# Tuning an antibody against a KaiB domain-containing protein

Our target was a KaiB domain-containing protein from Betaproteobacteria: MSTRQPVFKFRLYVADDSLNSAQAQANLRALCRDRLPGRHEVEVVDVFVQPQRALSDGVFLTPTLVKLAPLPQQVIVGTLSHTETVLQALGLESPEP

We started from this antibody Fv, numbered sequentially along each chain: VH: QVQLVQSGAEVKKPGASVKVSCKASGYTFTRHIINWMRQAPGQGLEWMGWIIPAYGKPTYADKFQGRVTFTLDTSISTAYMELSRLRSDDTAVYYCARTDLEIRAFLFDKWGQGTLVTVSS VL: DVVMTQSPLSLPVTLGQPASISCRSSQSLLYANGISLLHWYLQKPGQSPQLLIYLASKRAWGVPDRFSGSGSGTDFTLKISRVEAEDVGVYYCMQGYYSPDTFGQGTKLEIK

Computed backbone of the complex, before any changes:
Amino acid sequence: MSTRQPVFKFRLYVADDSLNSAQAQANLRALCRDRLPGRHEVEVVDVFVQPQRALSDGVFLTPTLVKLAPLPQQVIVGTLSHTETVLQALGLESPEP
Amino acid sequence: QVQLVQSGAEVKKPGASVKVSCKASGYTFTRHIINWMRQAPGQGLEWMGWIIPAYGKPTYADKFQGRVTFTLDTSISTAYMELSRLRSDDTAVYYCARTDLEIRAFLFDKWGQGTLVTVSS
Amino acid sequence: DVVMTQSPLSLPVTLGQPASISCRSSQSLLYANGISLLHWYLQKPGQSPQLLIYLASKRAWGVPDRFSGSGSGTDFTLKISRVEAEDVGVYYCMQGYYSPDTFGQGTKLEIK
């Protein structure tokens, strides 16, 4: 019997209005809508607003997605445009056709 | 036209202090990190630490902790490095360099021209 | 501290011939997505260093495509496909993953 599915906790590090950061936000939103309806929490951290936060978290590049939960923690750099690779890294592989 | 222009060469005696300036132009000062490096004559490069103009909080390499101070004057887009209790092995060219705050992988995409500090006994 | 070891330290090359410089890190520089936090700088005679290659393989703005970088994790290579006179200087690799940032010893490229 299935009891409950895990809630995915994400943090997306961005650089304010950069094109790559906007693309990453859009792609993450679509992924969460399509694969994790009601099972996601997303925090967006802007490195120009909170630079110390990105430094203390060991984030070297933006945009960067960190899956904080469920463990293990995963780090994905870039615009999140290669959908199959992102889903595989998050443990959300596409269903078989 | 991104530039980092440093102050001129200095000759100091052991035990003195030196303060090197690094004036930035051609970019938004608060969107980058300022790093400091040095290079002793005929030697390689050594990272001394950084400061984030958006925050004003410095980070020092352990080797220099207690002897070096990084400061800013954001009104003139200028960073400063002060090294105290100088010794003869502090003789080096001192460089400032910037790192893009978005790509902090500590790549140094623009460097100042360098400031020779000579410590002679 | 992470030790960066370059080879060779002295590299005499005939104009127009290829050159290759290796850099080894004592710790893995692999960050994410196959990205390694390894950079190459060229210090031409009498000049400050200039960024040449970043993130192991990406050319900095204005760098000719005869320069290429490769490698991942701990082992990295800089290649020049055809050496020109303006390529003379000291090449440094640097790791940007661990504090403090550390540089290789340098490779002096000279025309023989």
């Amino acid at each position: 019997m299935s009891t409950r599915q895990p809630v995915f906790k994400f943090r997306l590090y961005v650089a304010d209005d950069s094109l790559n950061s906007a693309q990453a936000q859009a792609n993450l939103r679509a992924l969460c809508r399509d694969r994790l309806p009601g099972r996601h929490e997303v925090e967006v951290v802007d490195v120009f607003v909170q630079p110390q936060r990105a430094l203390s978290d060991g984030v070297f590049l933006t945009p960067t997605l960190v899956k904080l939960a469920p463990l293990p923690q995963q780090v994905i750099v870039g615009t999140l445009s290669h959908t199959e690779t992102v889903l595989q890294a998050l443990g959300l592989e596409s269903p078989e056709p | 036209q991104v530039q980092l222009v440093q102050s001129g060469a200095e000759v100091k005696k052991p035990g003195a202090s030196v303060k090197v300036s690094c004036k930035a132009s051609g970019y938004t000062f608060t969107r980058h990190i300022i790093n400091w490096m040095r290079q002793a004559p005929g030697q390689g490069l050594e990272w001394m630490g950084w400061i984030i103009p958006a925050y004003g909080k410095p980070t020092y390499a352990d080797k220099f902790q207690g002897r070096v101070t990084f400061t800013l004057d954001t009104s003139i887009s200028t960073a400063y490095m002060e090294l105290s209790r100088l010794r003869s092995d502090d003789t080096a060219v001192y460089y400032c360099a910037r790192t893009d705050l978005e790509i902090r992988a500590f790549l140094f995409d623009k460097w100042g021209q360098g400031t020779l500090v000579t410590v002679s006994s | 501290d992470v030790v960066m070891t370059q080879s060779p330290l002295s590299l005499p090359v005939t104009l127009g011939q290829p050159a290759s410089i290796s850099c080894r890190s004592s710790q893995s520089l692999l960050y994410a997505n196959g990205i390694s936090l390894l950079h190459w700088y060229l210090q031409k005679p009498g000049q400050s260093p200039q960024l040449l290659i970043y993130l192991a393989s990406k050319r900095a703005w204005g760098v000719p495509d005869r320069f290429s970088g490769s490698g991942s994790g701990t082992d990295f290579t800089l290649k020049i496909s055809r050496v020109e006179a303006e390529d003379v200087g000291v090449y440094y690799c640097m790791q940007g993953y661990y504090s403090p940032d550390t540089f290789g010893q340098g490779t002096k490229l000279e025309i023989k």

Every structure and binding outcome here came from computation, and none was measured.

## CDR-H3 and the neighbouring VL loops

We began with VH L101F and VL N33S/L37Y. VH Leu101 lay against the target's Phe48 and Pro51, VL Asn33 hydrogen-bonded to the backbone of target Val77, and VL Leu37 touched target Phe60. This variant came out far behind the start in the prediction. It could not be placed reliably on the target, so contacts offered no explanation, and the start remained our working design.

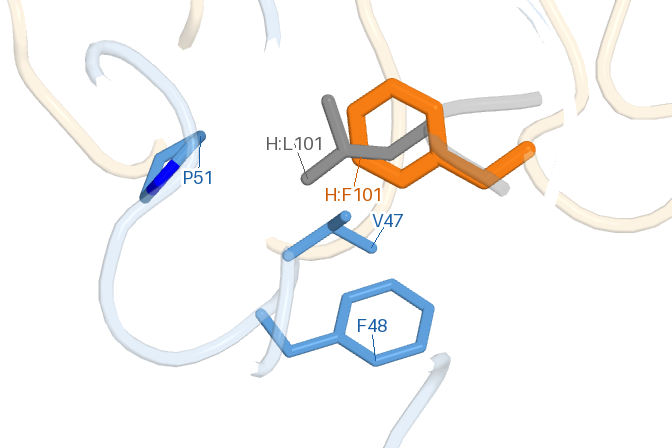
VH L101F laid onto the earlier pose, with the old side chain gray, the new one orange, and target Val47, Phe48 and Pro51 blue. The close-ups each come from a single predicted structure, whose polar contacts are dashed; the description keeps to bonds found in a majority of the models.

Next came VH E102Y/F106R with VL L55Y. VH Glu102 touched target Ala15 and bonded through its backbone to target Thr62, VH Phe106 had no steady contact, and VL Leu55 met target Leu61. The set was predicted to impair binding severely. No dependable pose emerged, though the bulkier tyrosines may have crowded the interface.

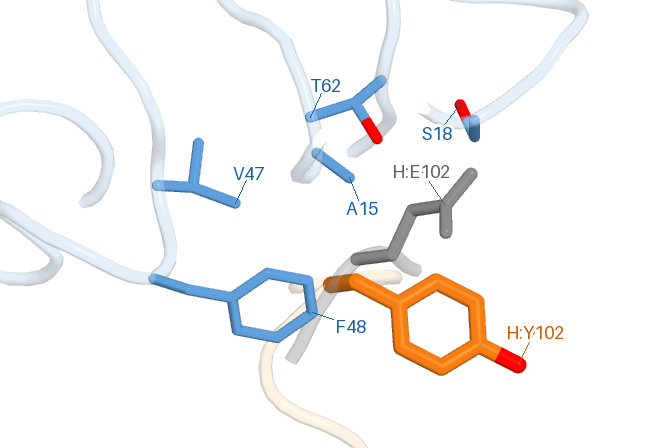
VH E102Y beside target Ala15, Phe48 and Thr62.

VH E102A/I103N/A105G changed only CDR-H3, where Glu102 and Ala105 made backbone hydrogen bonds to target Thr62 and Phe60, and Ile103 rested on target Leu61. It was predicted to improve binding and became the working design. The backbone bonds survived, VH Ala102 met target Phe48, and VH Phe106 reached target Leu61. VH Asn103 kept its own contact with that leucine while adding a hydrogen bond to the target's Thr62 backbone. Small residues around a short amide probably suited this exposed main chain, although no mutation could be credited alone.

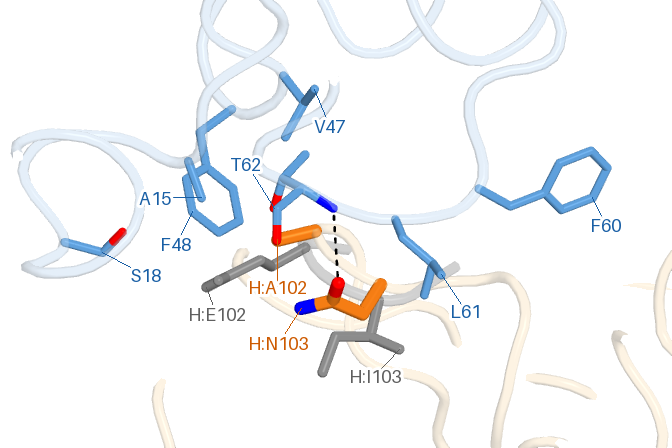
VH E102A/I103N with target Phe48, Phe60, Leu61 and Thr62.

## Around target Phe60 and Leu61

What about VH F106E with VL L37I/Y97R? VH Phe106 touched target Leu61, while VL Leu37 and Tyr97 both lay against target Phe60. The prediction put this variant behind the working design. VL Arg97 still reached the phenylalanine, but VH Glu106 and VL Ile37 only grazed their partners. Looser hydrophobic packing seemed to outweigh a new hydrogen bond from VL Tyr31 to target Thr64.

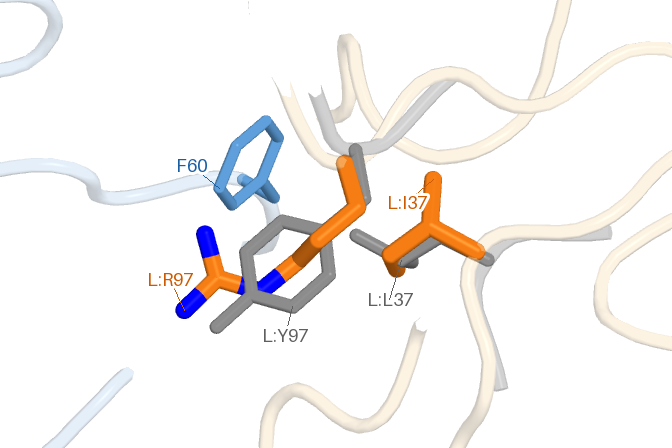
VL L37I/Y97R around target Phe60.

VH N103L/F106H with VL L37I replaced the asparagine bonded to target Thr62, along with side chains touching target Leu61 and Phe60. It was predicted to destabilize the complex greatly. VH Leu103 spread across target Leu55, Val59, Phe60 and Leu61 without the hydrogen bond, VH His106 made no steady contact, and VL Ile37 hardly reached the target. VH Arg104 also lost its packing and its bond to target Val59, suggesting that the leucine had gained contacts at its neighbour's expense.

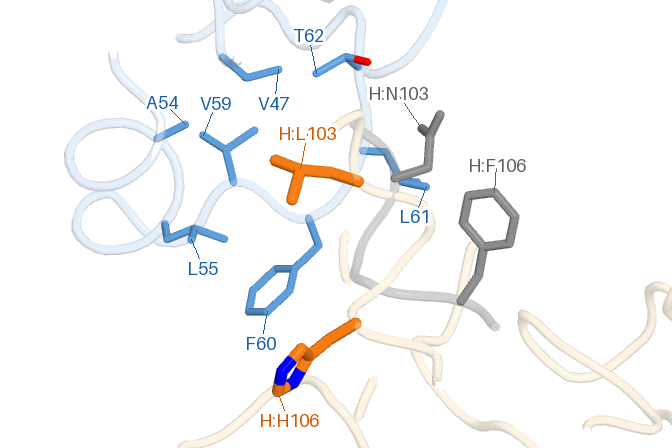
VH N103L/F106H near target Leu55, Val59, Phe60, Leu61 and Thr62.

## The VH loops and the target helix

In VH R31P/Y55M/A102T, the outgoing Arg31 had a salt bridge with target Asp16, Tyr55 touched target Gln52, and Ala102 sat against target Phe48. These mutations were predicted to be very harmful, and they left the pose uncertain. Proline could not have kept the salt bridge, and a branched threonine may have fitted poorly beside the paired backbones.

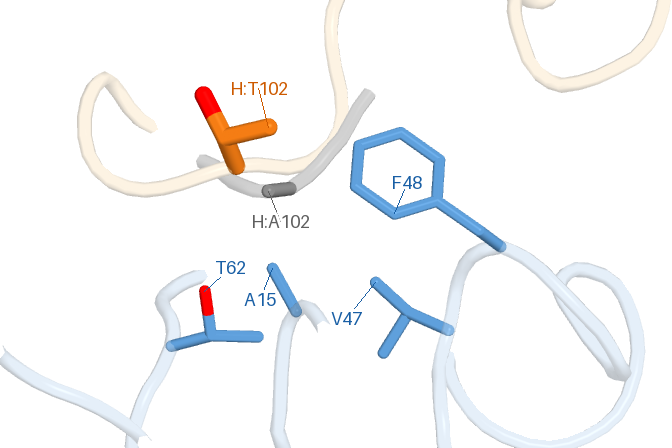
VH A102T among target Ala15, Val47, Phe48 and Thr62.

Then we had VH I52L/Y55I with VL N33Q. VH Ile52 and Tyr55 touched Leu55 and Gln52 on the target helix, and VL Asn33 lay along target Ile76 and Val77. The set was predicted to be harmless but no help, so the working design stood. VH Leu52 moved to target Pro51, VH Ile55 brushed the helix, and VL Gln33 preserved the backbone bond to target Val77. Apparently either amide could serve that strand.

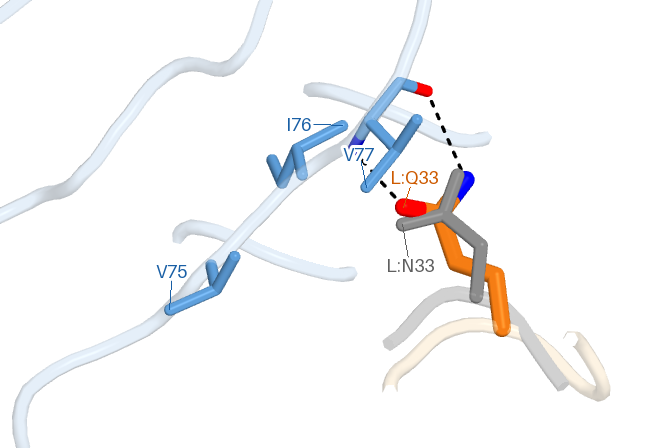
VL N33Q along target Val75, Ile76 and Val77.

VH Y55I/N103F with VL Y97L altered the residues meeting target Gln52, Thr62 and Phe60, respectively. It fell far behind in the prediction. VH Ile55 and VL Leu97 kept their partners, but VH Phe103 lacked the hydrogen bond and only skimmed the target, and VH Phe106 left target Leu61. Since VH Y55I had just been tolerated, the ring at 103 was a likelier culprit.

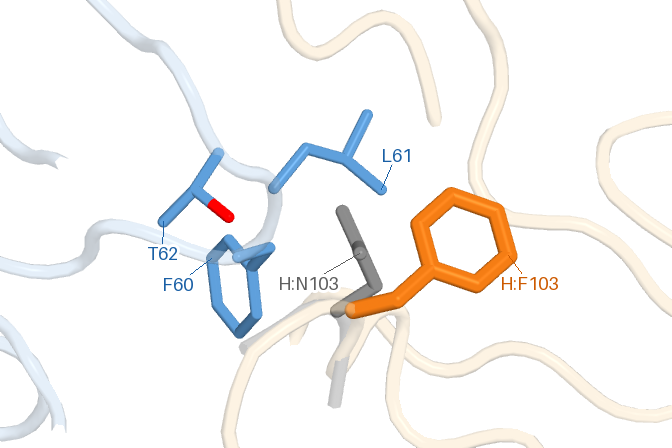
VH N103F facing target Phe60, Leu61 and Thr62.

VH I52L/A102Q/G105M changed a contact with target Leu55 and the small residues paired with the backbone of target Thr62 and Phe60. Binding was predicted to be badly impaired, and the model settled on no clear pose. Leucine had been tolerated at VH 52, and the start had a glutamine-sized residue at VH 102, so suspicion leaned toward methionine replacing glycine.

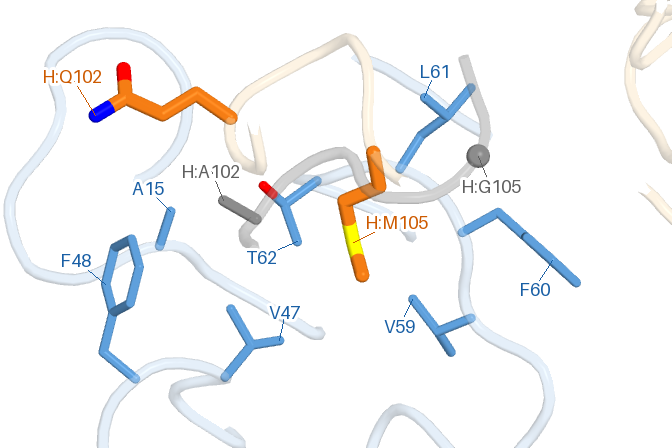
VH A102Q/G105M laid onto the earlier pose near target Phe48, Phe60 and Thr62.

## CDR-L1 and the target strand

Turning to VL alone, we came to Y31M/I35F/Y97M. VL Tyr31 bonded to the backbone of target Phe60 and, like VL Ile35, touched target Leu61 and Val77. It also shared the packing of Phe60 with VL Tyr97. The variant was predicted to destabilize the complex severely. With no trustworthy pose, we could only infer that flexible methionines were poor substitutes for flat rings and a hydrogen-bonding hydroxyl.

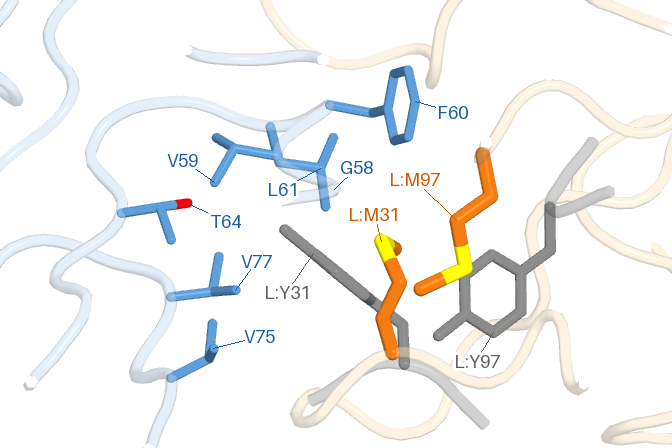
VL Y31M/Y97M with target Phe60, Leu61, Val75 and Val77.

VH N103Y/G105M with VL Y31V replaced residues that all bonded to target backbone, VH Asn103 at Thr62 and the others at Phe60. This combination was predicted to be highly harmful. Its placement was unresolved, but added bulk in CDR-H3 and the loss of the VL tyrosine could each have contributed.

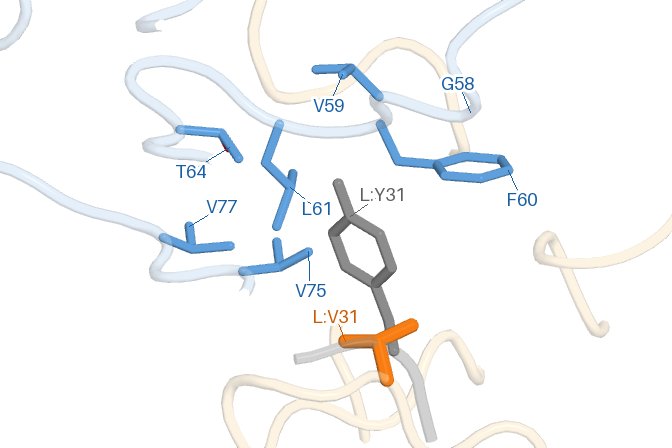
VL Y31V laid onto the earlier pose beside target Phe60, Leu61 and Val77.

VH L101M/N103M with VL N33M put methionine in place of the leucine on target Phe48 and Pro51 and the asparagines bonded to target Thr62 and Val77. In the prediction it finished far behind. Neither hydrogen bond survived, and VH Met101 retained only target Phe48. A methionine side chain had no donor to offer a backbone carbonyl, which plausibly explained much of the loss.

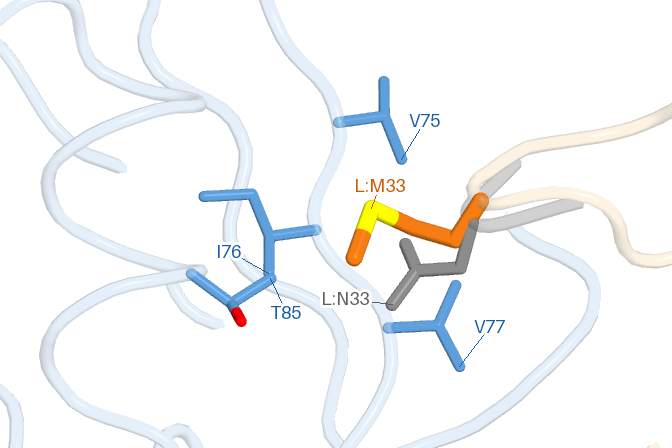
VL N33M near target Val75, Ile76, Val77 and Thr85.

VH Y55I and VL N33Q then returned, this time with VL A32V. VH Tyr55 had touched target Gln52, VL Ala32 target Val75, and VL Asn33 target Ile76 and Val77. The variant came out ahead in the prediction, and we carried all three mutations forward. VL Val32 spanned target Val75 and Val77, VL Gln33 kept the backbone bond, and VH Ile55 met target Pro51. VL Tyr31 traded some packing for a bond to the target's Gly58 backbone.

The returning pair had been neutral alongside VH I52L, which pointed to valine's fuller cover of the hydrophobic strand. Still, leaving out I52L could also have mattered.

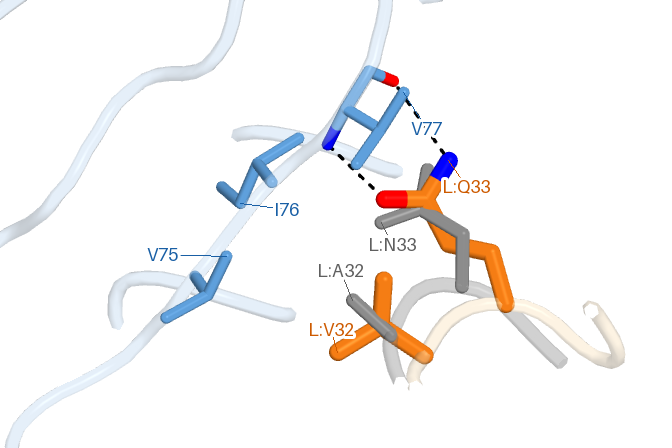
VL A32V/N33Q against target Val75, Ile76 and Val77.

## The VH rim and CDR-H3

VH H32Y/P53V/K57S took us to the rim, where His32 and Pro53 had no steady target contact and Lys57 both touched and hydrogen-bonded to target Gln52. Predicted binding was about unchanged, and the mutations were not kept. VH Ser57 still made a hydrogen bond there, and the other two stayed off the target, which probably explained the tolerance.

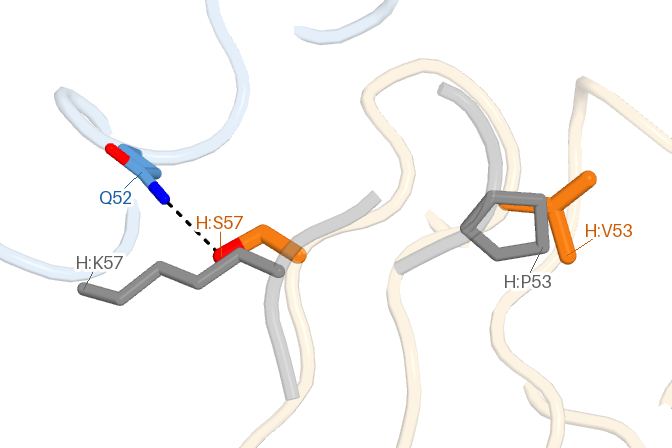
VH P53V/K57S with target Gln52.

VH G105N/F106Y with VL Q33Y changed the glycine paired with target Phe60, the ring on target Leu61 and the amide bonded to target Val77. It was predicted to impair binding sharply. VH Asn105 touched target Leu61 but lost the backbone pairing, VH Tyr106 had no steady contact, and VL Tyr33 merely grazed target Val75. Losing backbone bonds on both VH and VL was the likely cost.

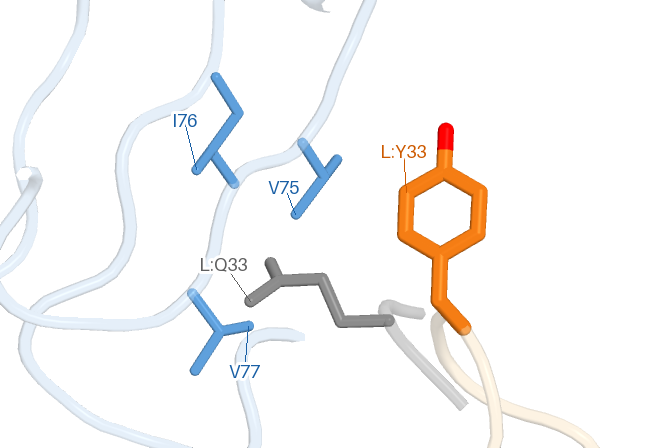
VL Q33Y beside target Val75, Ile76 and Val77.

In VH H32Y/T99A/L107G, none of the outgoing residues, in CDR-H1 or on the flanks of CDR-H3, steadily touched the target. The set was predicted to be helpful and entered the working design. The new residues made no steady contact either, and the only gain was VL Ile35 meeting target Val77 again, so contacts explained little. Perhaps smaller flanking residues let CDR-H3 settle better, since VH H32Y had already appeared in a neutral variant.

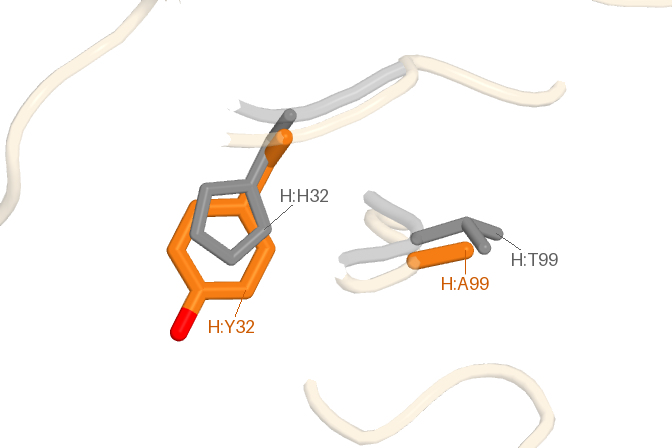
VH H32Y/T99A, with no target residue close enough to be drawn.

VH R31E/L101G/R104E replaced the arginine paired with target Asp16, the leucine on target Phe48 and Pro51, and the arginine holding target Leu55, Val59 and Phe60. The complex was predicted to be strongly destabilized, and no reliable pose was found. Plausibly, VH Glu31 repelled the aspartate, glycine left a hydrophobic gap, and VH Glu104 could not donate the bond to target Val59.

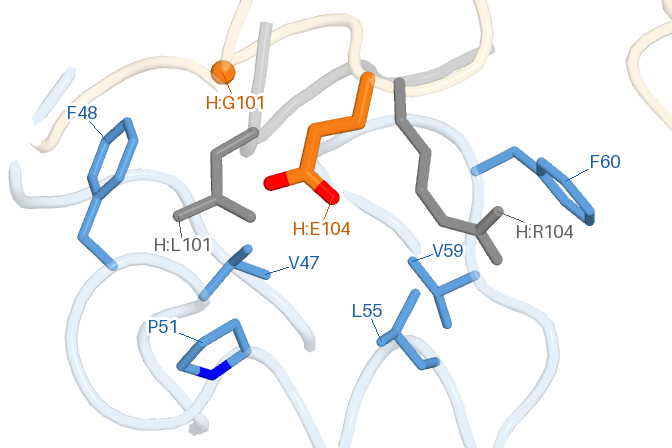
VH L101G/R104E laid onto the earlier pose near target Phe48, Pro51, Leu55, Val59 and Phe60.

VH L101I with VL V32A/L37D revisited the leucine on target Phe48 and Pro51, the valine on target Val75 and Val77, and the leucine on target Phe60. It landed far behind the working design in the prediction. VH Ile101 kept its partners, but VL Ala32 lost target Val77, and VL Tyr31 lost its backbone bonds to target Gly58 and Phe60. VL Asp37 still touched that phenylalanine, where a carboxylate against a nonpolar ring was probably costly.

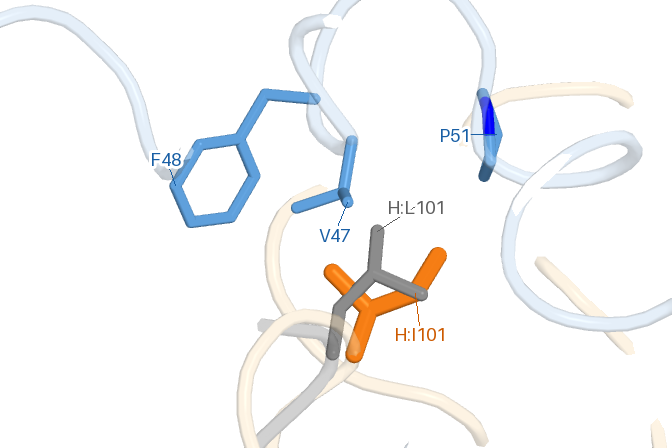
VH L101I with target Val47, Phe48 and Pro51.

## The whole interface

The best design carried VH H32Y/Y55I/T99A/E102A/I103N/A105G/L107G and VL A32V/N33Q, and it came out far ahead of the start in the prediction, with a confidently modelled interface.

Its sequence was: VH: QVQLVQSGAEVKKPGASVKVSCKASGYTFTRYIINWMRQAPGQGLEWMGWIIPAIGKPTYADKFQGRVTFTLDTSISTAYMELSRLRSDDTAVYYCARADLANRGFGFDKWGQGTLVTVSS VL: DVVMTQSPLSLPVTLGQPASISCRSSQSLLYVQGISLLHWYLQKPGQSPQLLIYLASKRAWGVPDRFSGSGSGTDFTLKISRVEAEDVGVYYCMQGYYSPDTFGQGTKLEIK

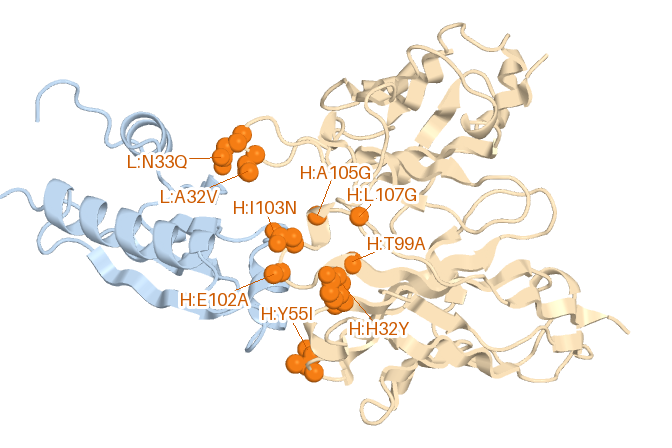
The final complex, with the target pale blue, the binder pale orange, and side chains that differ from the start as orange spheres.

So what did this target want? The predictions favored a CDR-H3 paired with the target backbone from Val59 to Thr62, with small residues at VH 102 and 105, a hydrogen-bonding asparagine at 103 and arginine at 104. Around that pairing they favored hydrophobic cover: VL Tyr31, Leu37 and Tyr97 on target Phe60, VH Phe106 and VL Ile35 on target Leu61, and VH Leu101 on target Phe48 and Pro51. The target strand from Val75 to Val77 suited valine at VL 32 and an amide at VL 33, while VH Arg31 complemented target Asp16. CDR-H2 was more forgiving, and smaller residues on the flanks of CDR-H3 may have helped indirectly.

Because mutations always came in groups, each preference remained an inference. Taken together, the predictions favored avoiding bulk at VH 105, large hydrophobic side chains at VH 103, acidic residues against the nonpolar patches, and replacements that gave up a hydrogen bond to the target's backbone.